Q: The target is a winged helix-turn-helix DNA-binding protein from Halobacteria: MRRSGSWQSVWDDRILEWIRENDGHGTPKKLKDSGLIRVSRAHISRRCQKLAENGLLKPVGNGAYIITEEGKAYLDEEYDAERKVYIEESTGSGENHATESTNNA

The starting antibody Fv is: VH: QVQLVQSGAEVKKPGASVKVSCKGSGYTFTLSIIHWVRQAPGQRLEWIGEIAAYDDETYYNQKFKGRVTLTVDISASTAYMELSSLRSEDTAVYYCARFEVDDDGNTWLGVWGQGTLVTVSS VL: DVVMTQSPLSLPVTPGEPASISCRSSQSLLQGNAYSIFNWYLQKPGQSPQLLIYGISNRASGVPDRFSGSGSGTDFTLKISRVEAEDVGVYYCMQNSPSLDTFGQGTKVEIK

Folding the sequences together gives this model.
Amino acid sequence: MRRSGSWQSVWDDRILEWIRENDGHGTPKKLKDSGLIRVSRAHISRRCQKLAENGLLKPVGNGAYIITEEGKAYLDEEYDAERKVYIEESTGSGENHATESTNNA
Amino acid sequence: QVQLVQSGAEVKKPGASVKVSCKGSGYTFTLSIIHWVRQAPGQRLEWIGEIAAYDDETYYNQKFKGRVTLTVDISASTAYMELSSLRSEDTAVYYCARFEVDDDGNTWLGVWGQGTLVTVSS
Amino acid sequence: DVVMTQSPLSLPVTPGEPASISCRSSQSLLQGNAYSIFNWYLQKPGQSPQLLIYGISNRASGVPDRFSGSGSGTDFTLKISRVEAEDVGVYYCMQNSPSLDTFGQGTKVEIK
């Protein structure tokens, strides 16, 4: 389960996912045009600003954003967006079998 | 035309609450983020907070935390600002304004309501 | 909090002359993870504020080209090349950030 921050909205995961799947960058206009995020471009822009303020996106000028390593880690359940720390699994994962069950997406 | 029309002036006693309305027209209200700003007599503009109509997400100026509540009634295309535990220094004109953006990432408050005078007097 | 400081606070002007208003932010408004957008507003007597300049230098719709904005980092300037009587009012700089919008104190421009 992703560890979302109290500052996040339900649209944030969709925004981060789309950007990651689109070569790591995007704009509020492209996000709106994707049809996957059912709020206005102004709302999407505001969410991108808040994601950047909280380190999951980085603004790169002209309304464009890139996903950060923290943003990718958040999507992969490896980063806690509320506490802003990476999730440590090494102590709880010692029982992992070599059988590859981890590839289900 | 895009408009924000606010409720009329109010006179309140200290300790009371006030609820100011801001009705939008000429655009799809669920697509807006509404900011609230006040101006005491002779003072600078002071940001109170914002609310996104699509999911009621709110952010407040820390100075008003605990006393201000922003809400939206989508069916009425109306945003509300409620301020409780009023003091004389809350006497001000209260404005709503619509958050706007362009393709280059600029943001601004483009459409403003006409303002609502709230007077707090004993 | 980002504090916006305007200078001067009062600017008596003669019509036809240039005018300049400065705004300084307490923190850089840099391109980076914590971006703030810099804007100018005009509040004419008895009116609501209206957008004048957005994104430092872009004139809002209907704003005459005698208004120009410039600046970077912490220092921003609004210039009026030739002041007209209709330009009287209070000018506010503003930074728009995800967590807090802040305004300068205002500069009252009036005909002397």

A: All structures and binding outcomes here are computed predictions, not measurements.

Q: Numbering each chain sequentially, with H: for heavy, L: for light and target residues unprefixed, does binding go down after H:Y54L/H:D102Y?

A: Yes, predicted binding drops. CDR-H2 loses an aromatic ring, while CDR-H3 trades a charge for one. Neither the start nor this variant docks reliably, so contacts cannot explain the drop.

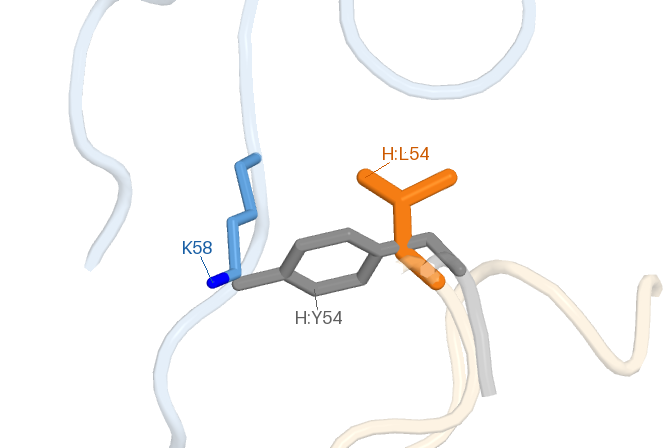
H:Y54L near K58, with the old binder laid onto the new pose (old side chain gray, new orange, target residues blue). Throughout, dashed lines are the polar contacts of just the one model drawn; only those that persist from model to model count as bonds in the text.

Q: Would H:G105Y strengthen the grip on the target?

A: No, the modelled grip weakens. Replacing glycine may restrict how CDR-H3 bends, but the pose is too uncertain to tell.

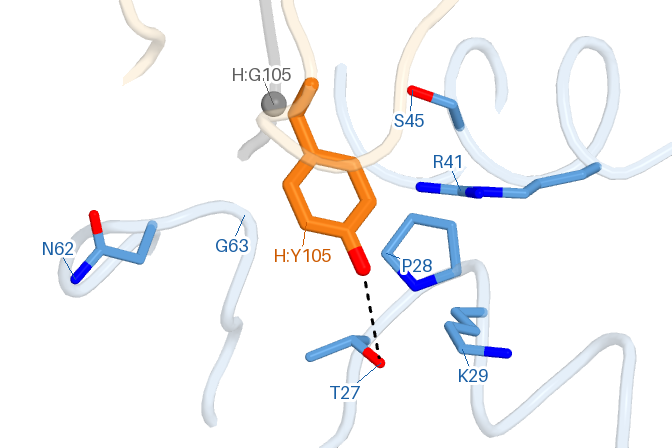
H:G105Y with target residues including K29, R41, N62 and G63.

Q: Which binds more tightly, H:D103Q/L:P98E or the running best?

A: The running best, as predicted binding goes. The variant removes a charge from CDR-H3 and replaces a rigid CDR-L3 proline with an acid, without settling into a dependable pose.

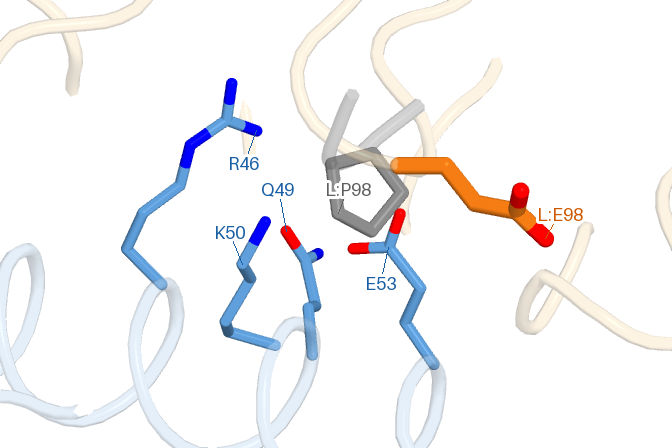
L:P98E with R46, Q49, K50 and E53.

Q: Is binding worse or better with H:E50I/L:Y35L?

A: Worse, in the prediction. Aliphatic side chains replace a CDR-H2 acid and a CDR-L1 aromatic, with no trustworthy contacts to interpret.

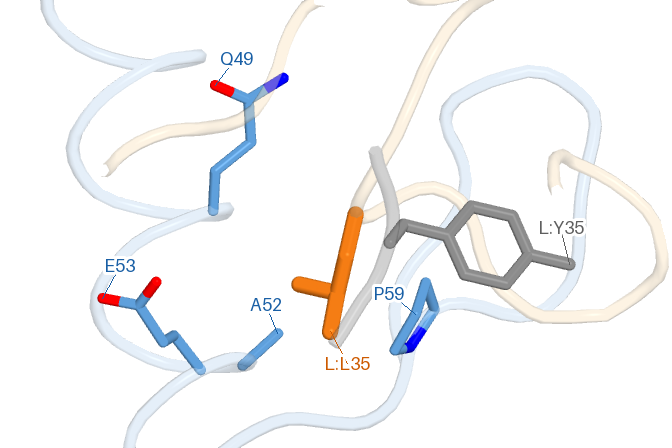
L:Y35L with Q49, A52, E53 and P59.

Q: Does H:I33L/H:Y59H impair binding?

A: Yes, computed binding suffers. A side-chain branch moves in CDR-H1 and a ring shrinks in CDR-H2, but the docking remains unresolved.

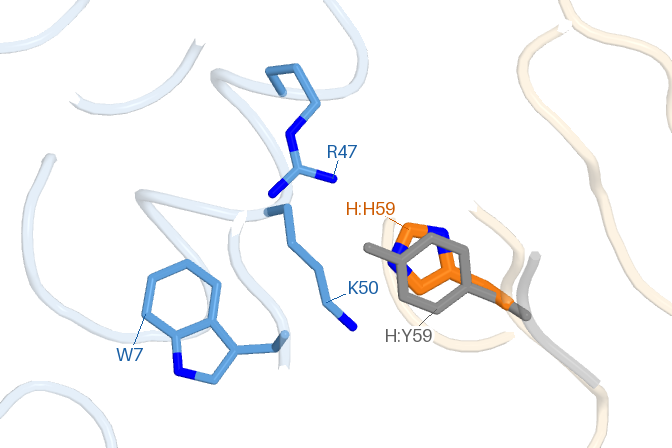
H:Y59H with W7, R47 and K50.

Q: After L:P98Y, does binding go down?

A: Yes, it is predicted to fall. Both replacements of this proline appear in losing variants, so it may help shape CDR-L3, though no reliable pose supports that.

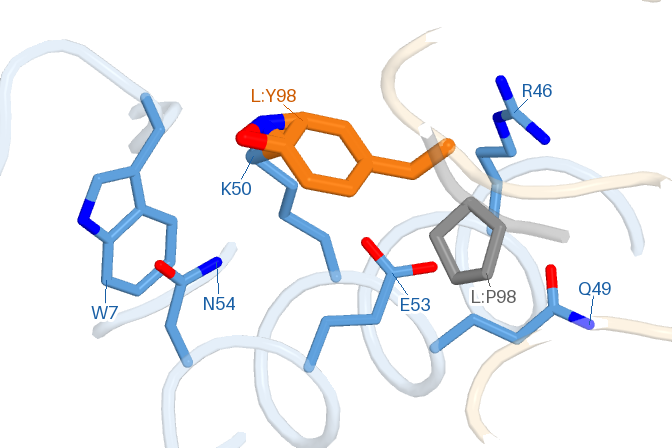
L:P98Y with target residues including R46, Q49, K50 and E53.

Q: Would H:S32Y tighten the grip?

A: No, the expected grip is weaker. Tyrosine adds bulk to CDR-H1, but its placement against the target is uncertain. The start remains the running best.

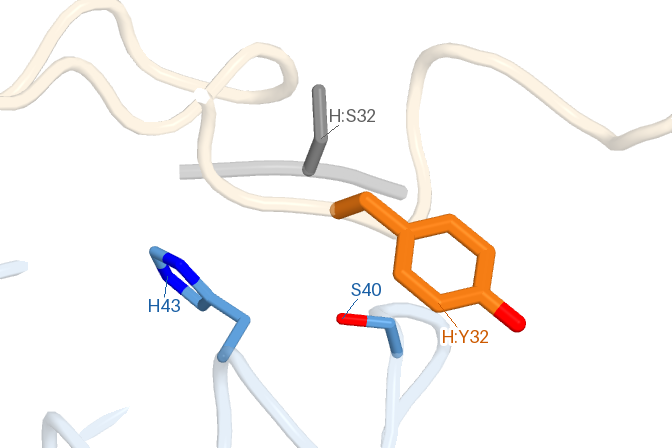
H:S32Y with S40 and H43.

Q: Compare H:Y54S with the running best: which binds more tightly?

A: H:Y54S is predicted to, and it becomes the running best. The complex now has a well-defined pose, with this CDR-H2 serine resting against V39 and hydrogen bonding to H43. A small polar side chain probably fits here more easily than tyrosine or leucine.

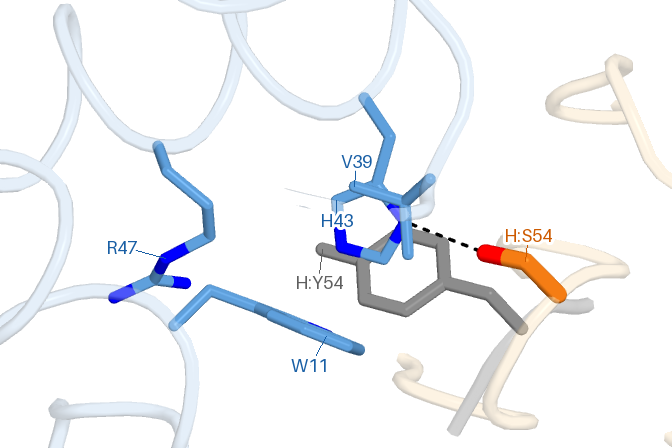
H:Y54S with W11, V39, H43 and R47.

Q: Is binding worse or better with H:F99V?

A: Far worse, by prediction. The CDR-H3 phenylalanine lies against A42 and R46 on a target helix, and with valine the pose becomes uncertain again. Valine is also hydrophobic, but is probably too short to replace the ring's broad surface.

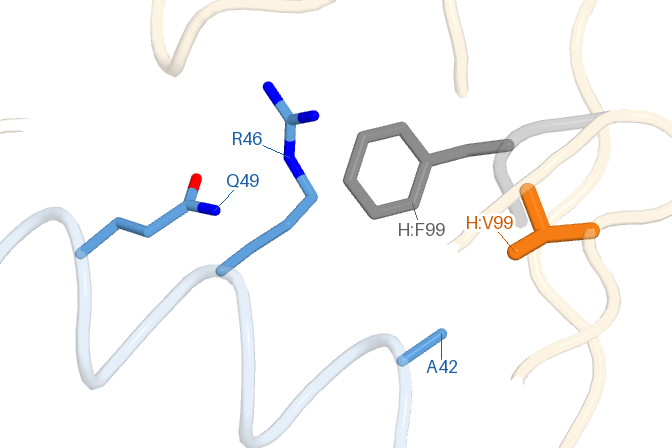
H:F99V with A42, R46 and Q49.

Q: Does H:L31Y/L:Y35M impair binding?

A: No, modelled binding stays about level, and neither mutation is kept. In CDR-H1, either residue touches S40 and hydrogen bonds to it through the backbone. In CDR-L1, methionine gives up tyrosine's hydrogen bond to the A52 backbone but extends the packing from A52 to Q49, P59 and Y65, while L:A34 loses contact with P59. The gains and losses may cancel.

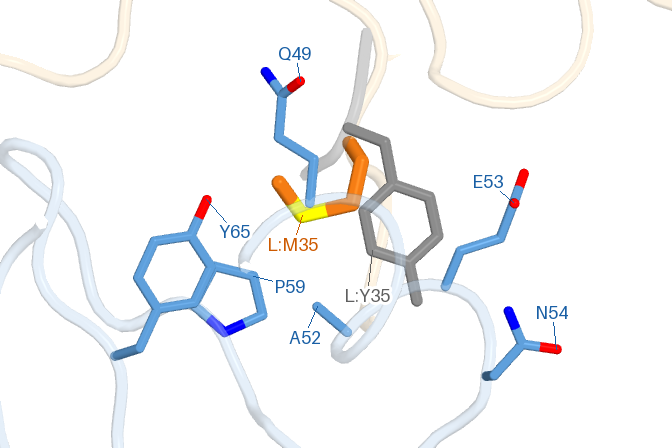
L:Y35M with target residues including Q49, A52, P59 and Y65.

Q: After H:L31E/H:I33V, does binding go down?

A: No, predicted binding rises, and both CDR-H1 mutations carry forward. H:E31 keeps the packing and backbone hydrogen bond with S40. The smaller H:V33 still meets A42 and H43 but leaves R46, which gains a salt bridge to L:D101. L:A34 again loses P59. The new bridge may help, as may extra negative charge near a basic surface, but neither mutation is tested alone.

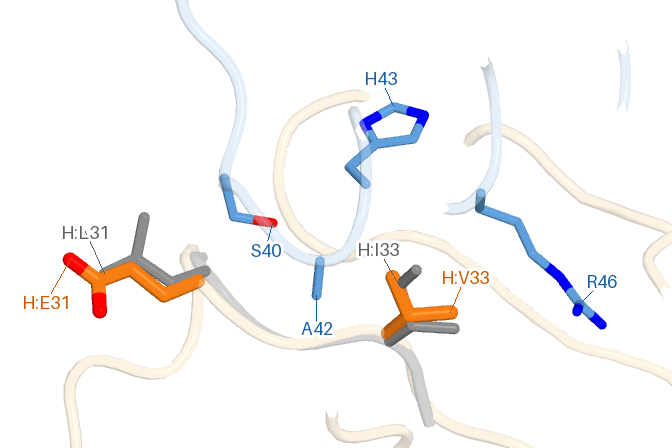
H:L31E/H:I33V with S40, A42, H43 and R46.

Q: Would L:N33Y strengthen the grip?

A: Yes, the computed grip strengthens, giving a new running best. The CDR-L1 asparagine only grazes A52, E53 and G55, whereas tyrosine lies against Q49 and E53 and hydrogen bonds to E53. H:T107 also gains a hydrogen bond to Q49, and a backbone hydrogen bond to R46 passes from L:S97 to L:N96. The benefit could come from tyrosine's reach or from these wider adjustments.

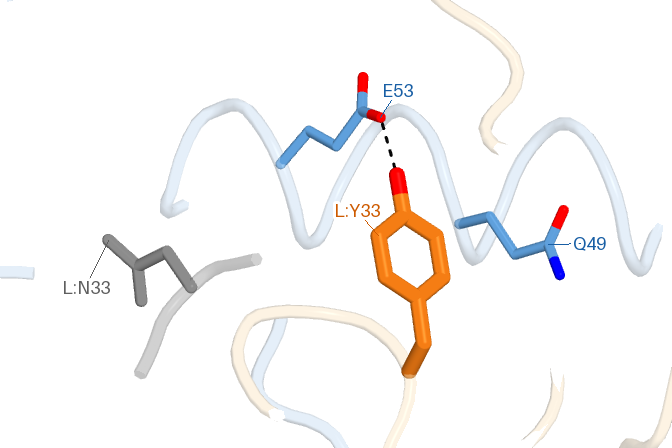
L:N33Y with Q49 and E53, the old binder laid onto the new pose.

Q: Which binds more tightly, L:Y33N/L:N96D or the running best?

A: Neither; they look equivalent in the prediction, so the running best stays. Asparagine gives up tyrosine's Q49 and E53 contacts and merely brushes P59, V60 and G61. In CDR-L3, L:D96 keeps the backbone hydrogen bond to R46. Its charge might offset losing the tyrosine, but this round cannot separate the two effects.

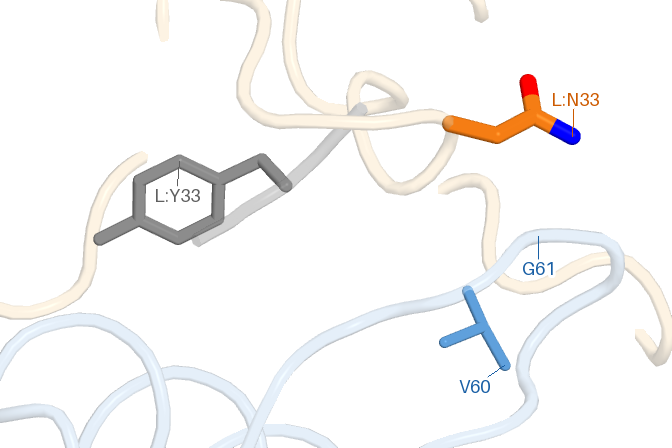
L:Y33N with V60 and G61, the old binder laid onto the new pose.

Q: Is binding worse or better with H:E50D?

A: Worse, as modelled. Both acids in this CDR-H2 position pack against R46 and form a salt bridge with it. Elsewhere, H:Y59 gains contact with R46 and H:T107 loses its hydrogen bond to Q49. The shorter aspartate may hold the bridge only by shifting the surrounding interface.

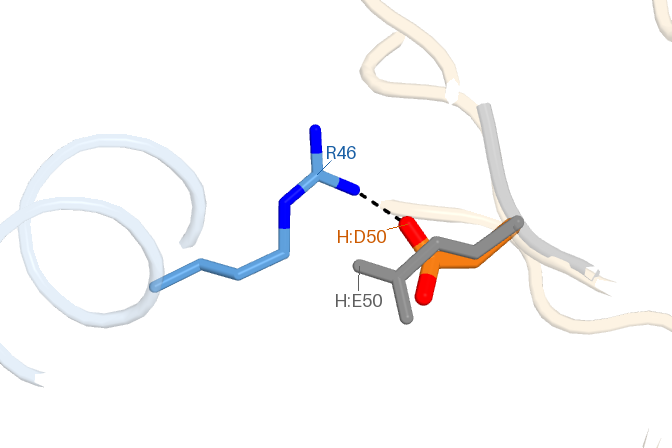
H:E50D with R46.

Q: Does H:E31Y impair binding?

A: Yes, it is expected to. Tyrosine preserves the backbone hydrogen bond to S40 and adds packing there, while L:Y33 stops packing against E53. Since leucine, glutamate and tyrosine all make that backbone bond, glutamate's advantage may lie in its charge, although it shows no salt bridge.

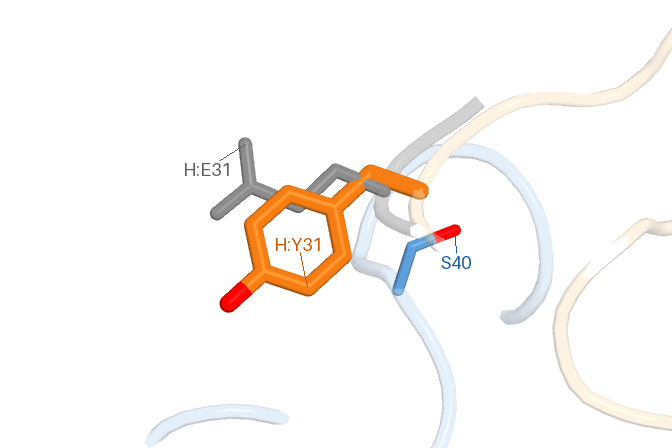
H:E31Y with S40.

Q: After H:V33I/L:D101S, does binding go down?

A: No, it goes up in the prediction, and both mutations are kept. The restored isoleucine contacts A42 and R46, where valine contacts A42 and H43. In CDR-L3, serine gives up the salt bridge and only skims R46, and L:Y33 loses its packing against E53. R46 may be better served by nonpolar contact than by another acid alongside H:E50, but the contacts do not settle this.

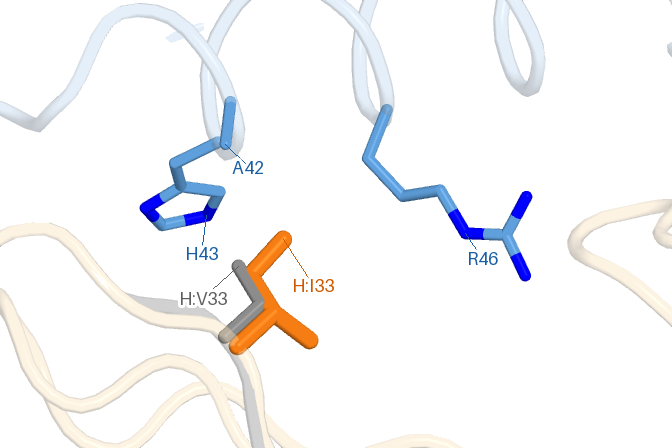
H:V33I with A42, H43 and R46.

Q: Would H:H35N strengthen the grip?

A: No, computed binding stays roughly where it is, and the mutation is dropped. The CDR-H1 histidine hardly reaches R46 and asparagine makes no consistent contact, so there seems little to lose.

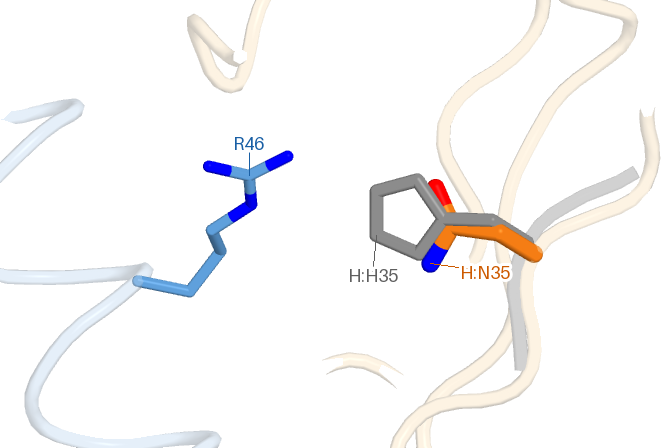
H:H35N with R46.

Q: Compare H:S54Y/L:I37Y with the running best: which binds more tightly?

A: The running best, by a large predicted margin. H:Y54 keeps contact with V39, reaches W11 and hydrogen bonds to the R38 backbone, but forfeits serine's bond to H43. In CDR-L1, L:Y37 presses against Q49, which isoleucine only grazes. Meanwhile, H:A52 loses its packing with H43 and L:S99 its hydrogen bond to E53. The added bulk may displace neighbouring loops. That fits the earlier gain from H:Y54S, though L:I37Y may share the blame.

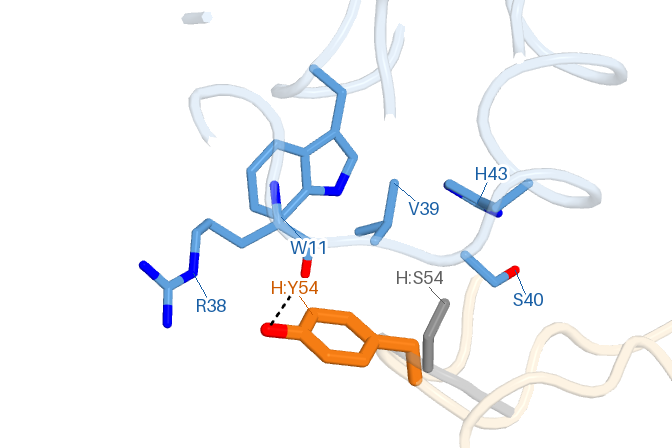
H:S54Y with W11, R38, V39, S40 and H43.

Q: Which design is best overall?

A: The one carrying H:L31E/H:Y54S/L:N33Y/L:D101S, which has a confidently modelled interface and is predicted to bind far better than the start: VH: QVQLVQSGAEVKKPGASVKVSCKGSGYTFTESIIHWVRQAPGQRLEWIGEIAASDDETYYNQKFKGRVTLTVDISASTAYMELSSLRSEDTAVYYCARFEVDDDGNTWLGVWGQGTLVTVSS VL: DVVMTQSPLSLPVTPGEPASISCRSSQSLLQGYAYSIFNWYLQKPGQSPQLLIYGISNRASGVPDRFSGSGSGTDFTLKISRVEAEDVGVYYCMQNSPSLSTFGQGTKVEIK

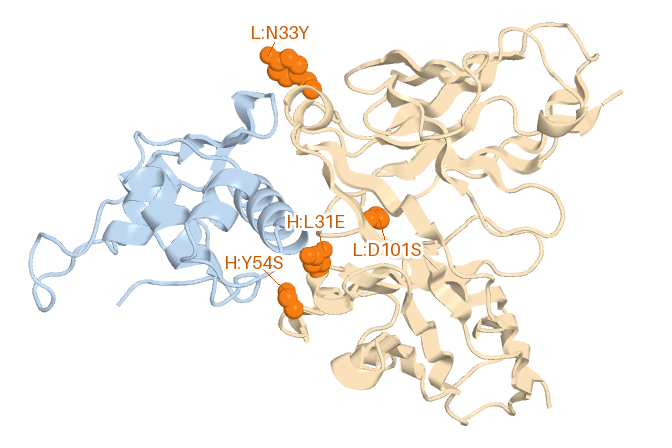
The final complex, with the target pale blue, the binder pale orange and side chains that differ from the start as orange spheres.

Q: What does this target want from a binder?

A: The predictions favor acids placed to reach the arginines of its helix: H:D103 for R41, H:E50 for R46 and H:E57 for R47. Beside them, they favor hydrophobic packing, with H:F99 and H:I33 against A42 and R46, and H:V101 against A42. Near V39 and H43, the preference is for small, polar H:S54, with H:D55 hydrogen bonding to W11 and H43.

Further along the helix, L:P98 supplies packing, while H:T107 hydrogen bonds to Q49, L:N96 to R46, and L:S97 and L:S99 to E53. Single mutations also support H:E31 and L:Y33, although that tyrosine is not among the final model's steady contacts.

The predictions argue against shrinking H:F99, shortening H:E50 or putting bulk in place of H:S54. They also caution against choosing a larger side chain just because it touches more of the target, since its neighbours may lose their own contacts.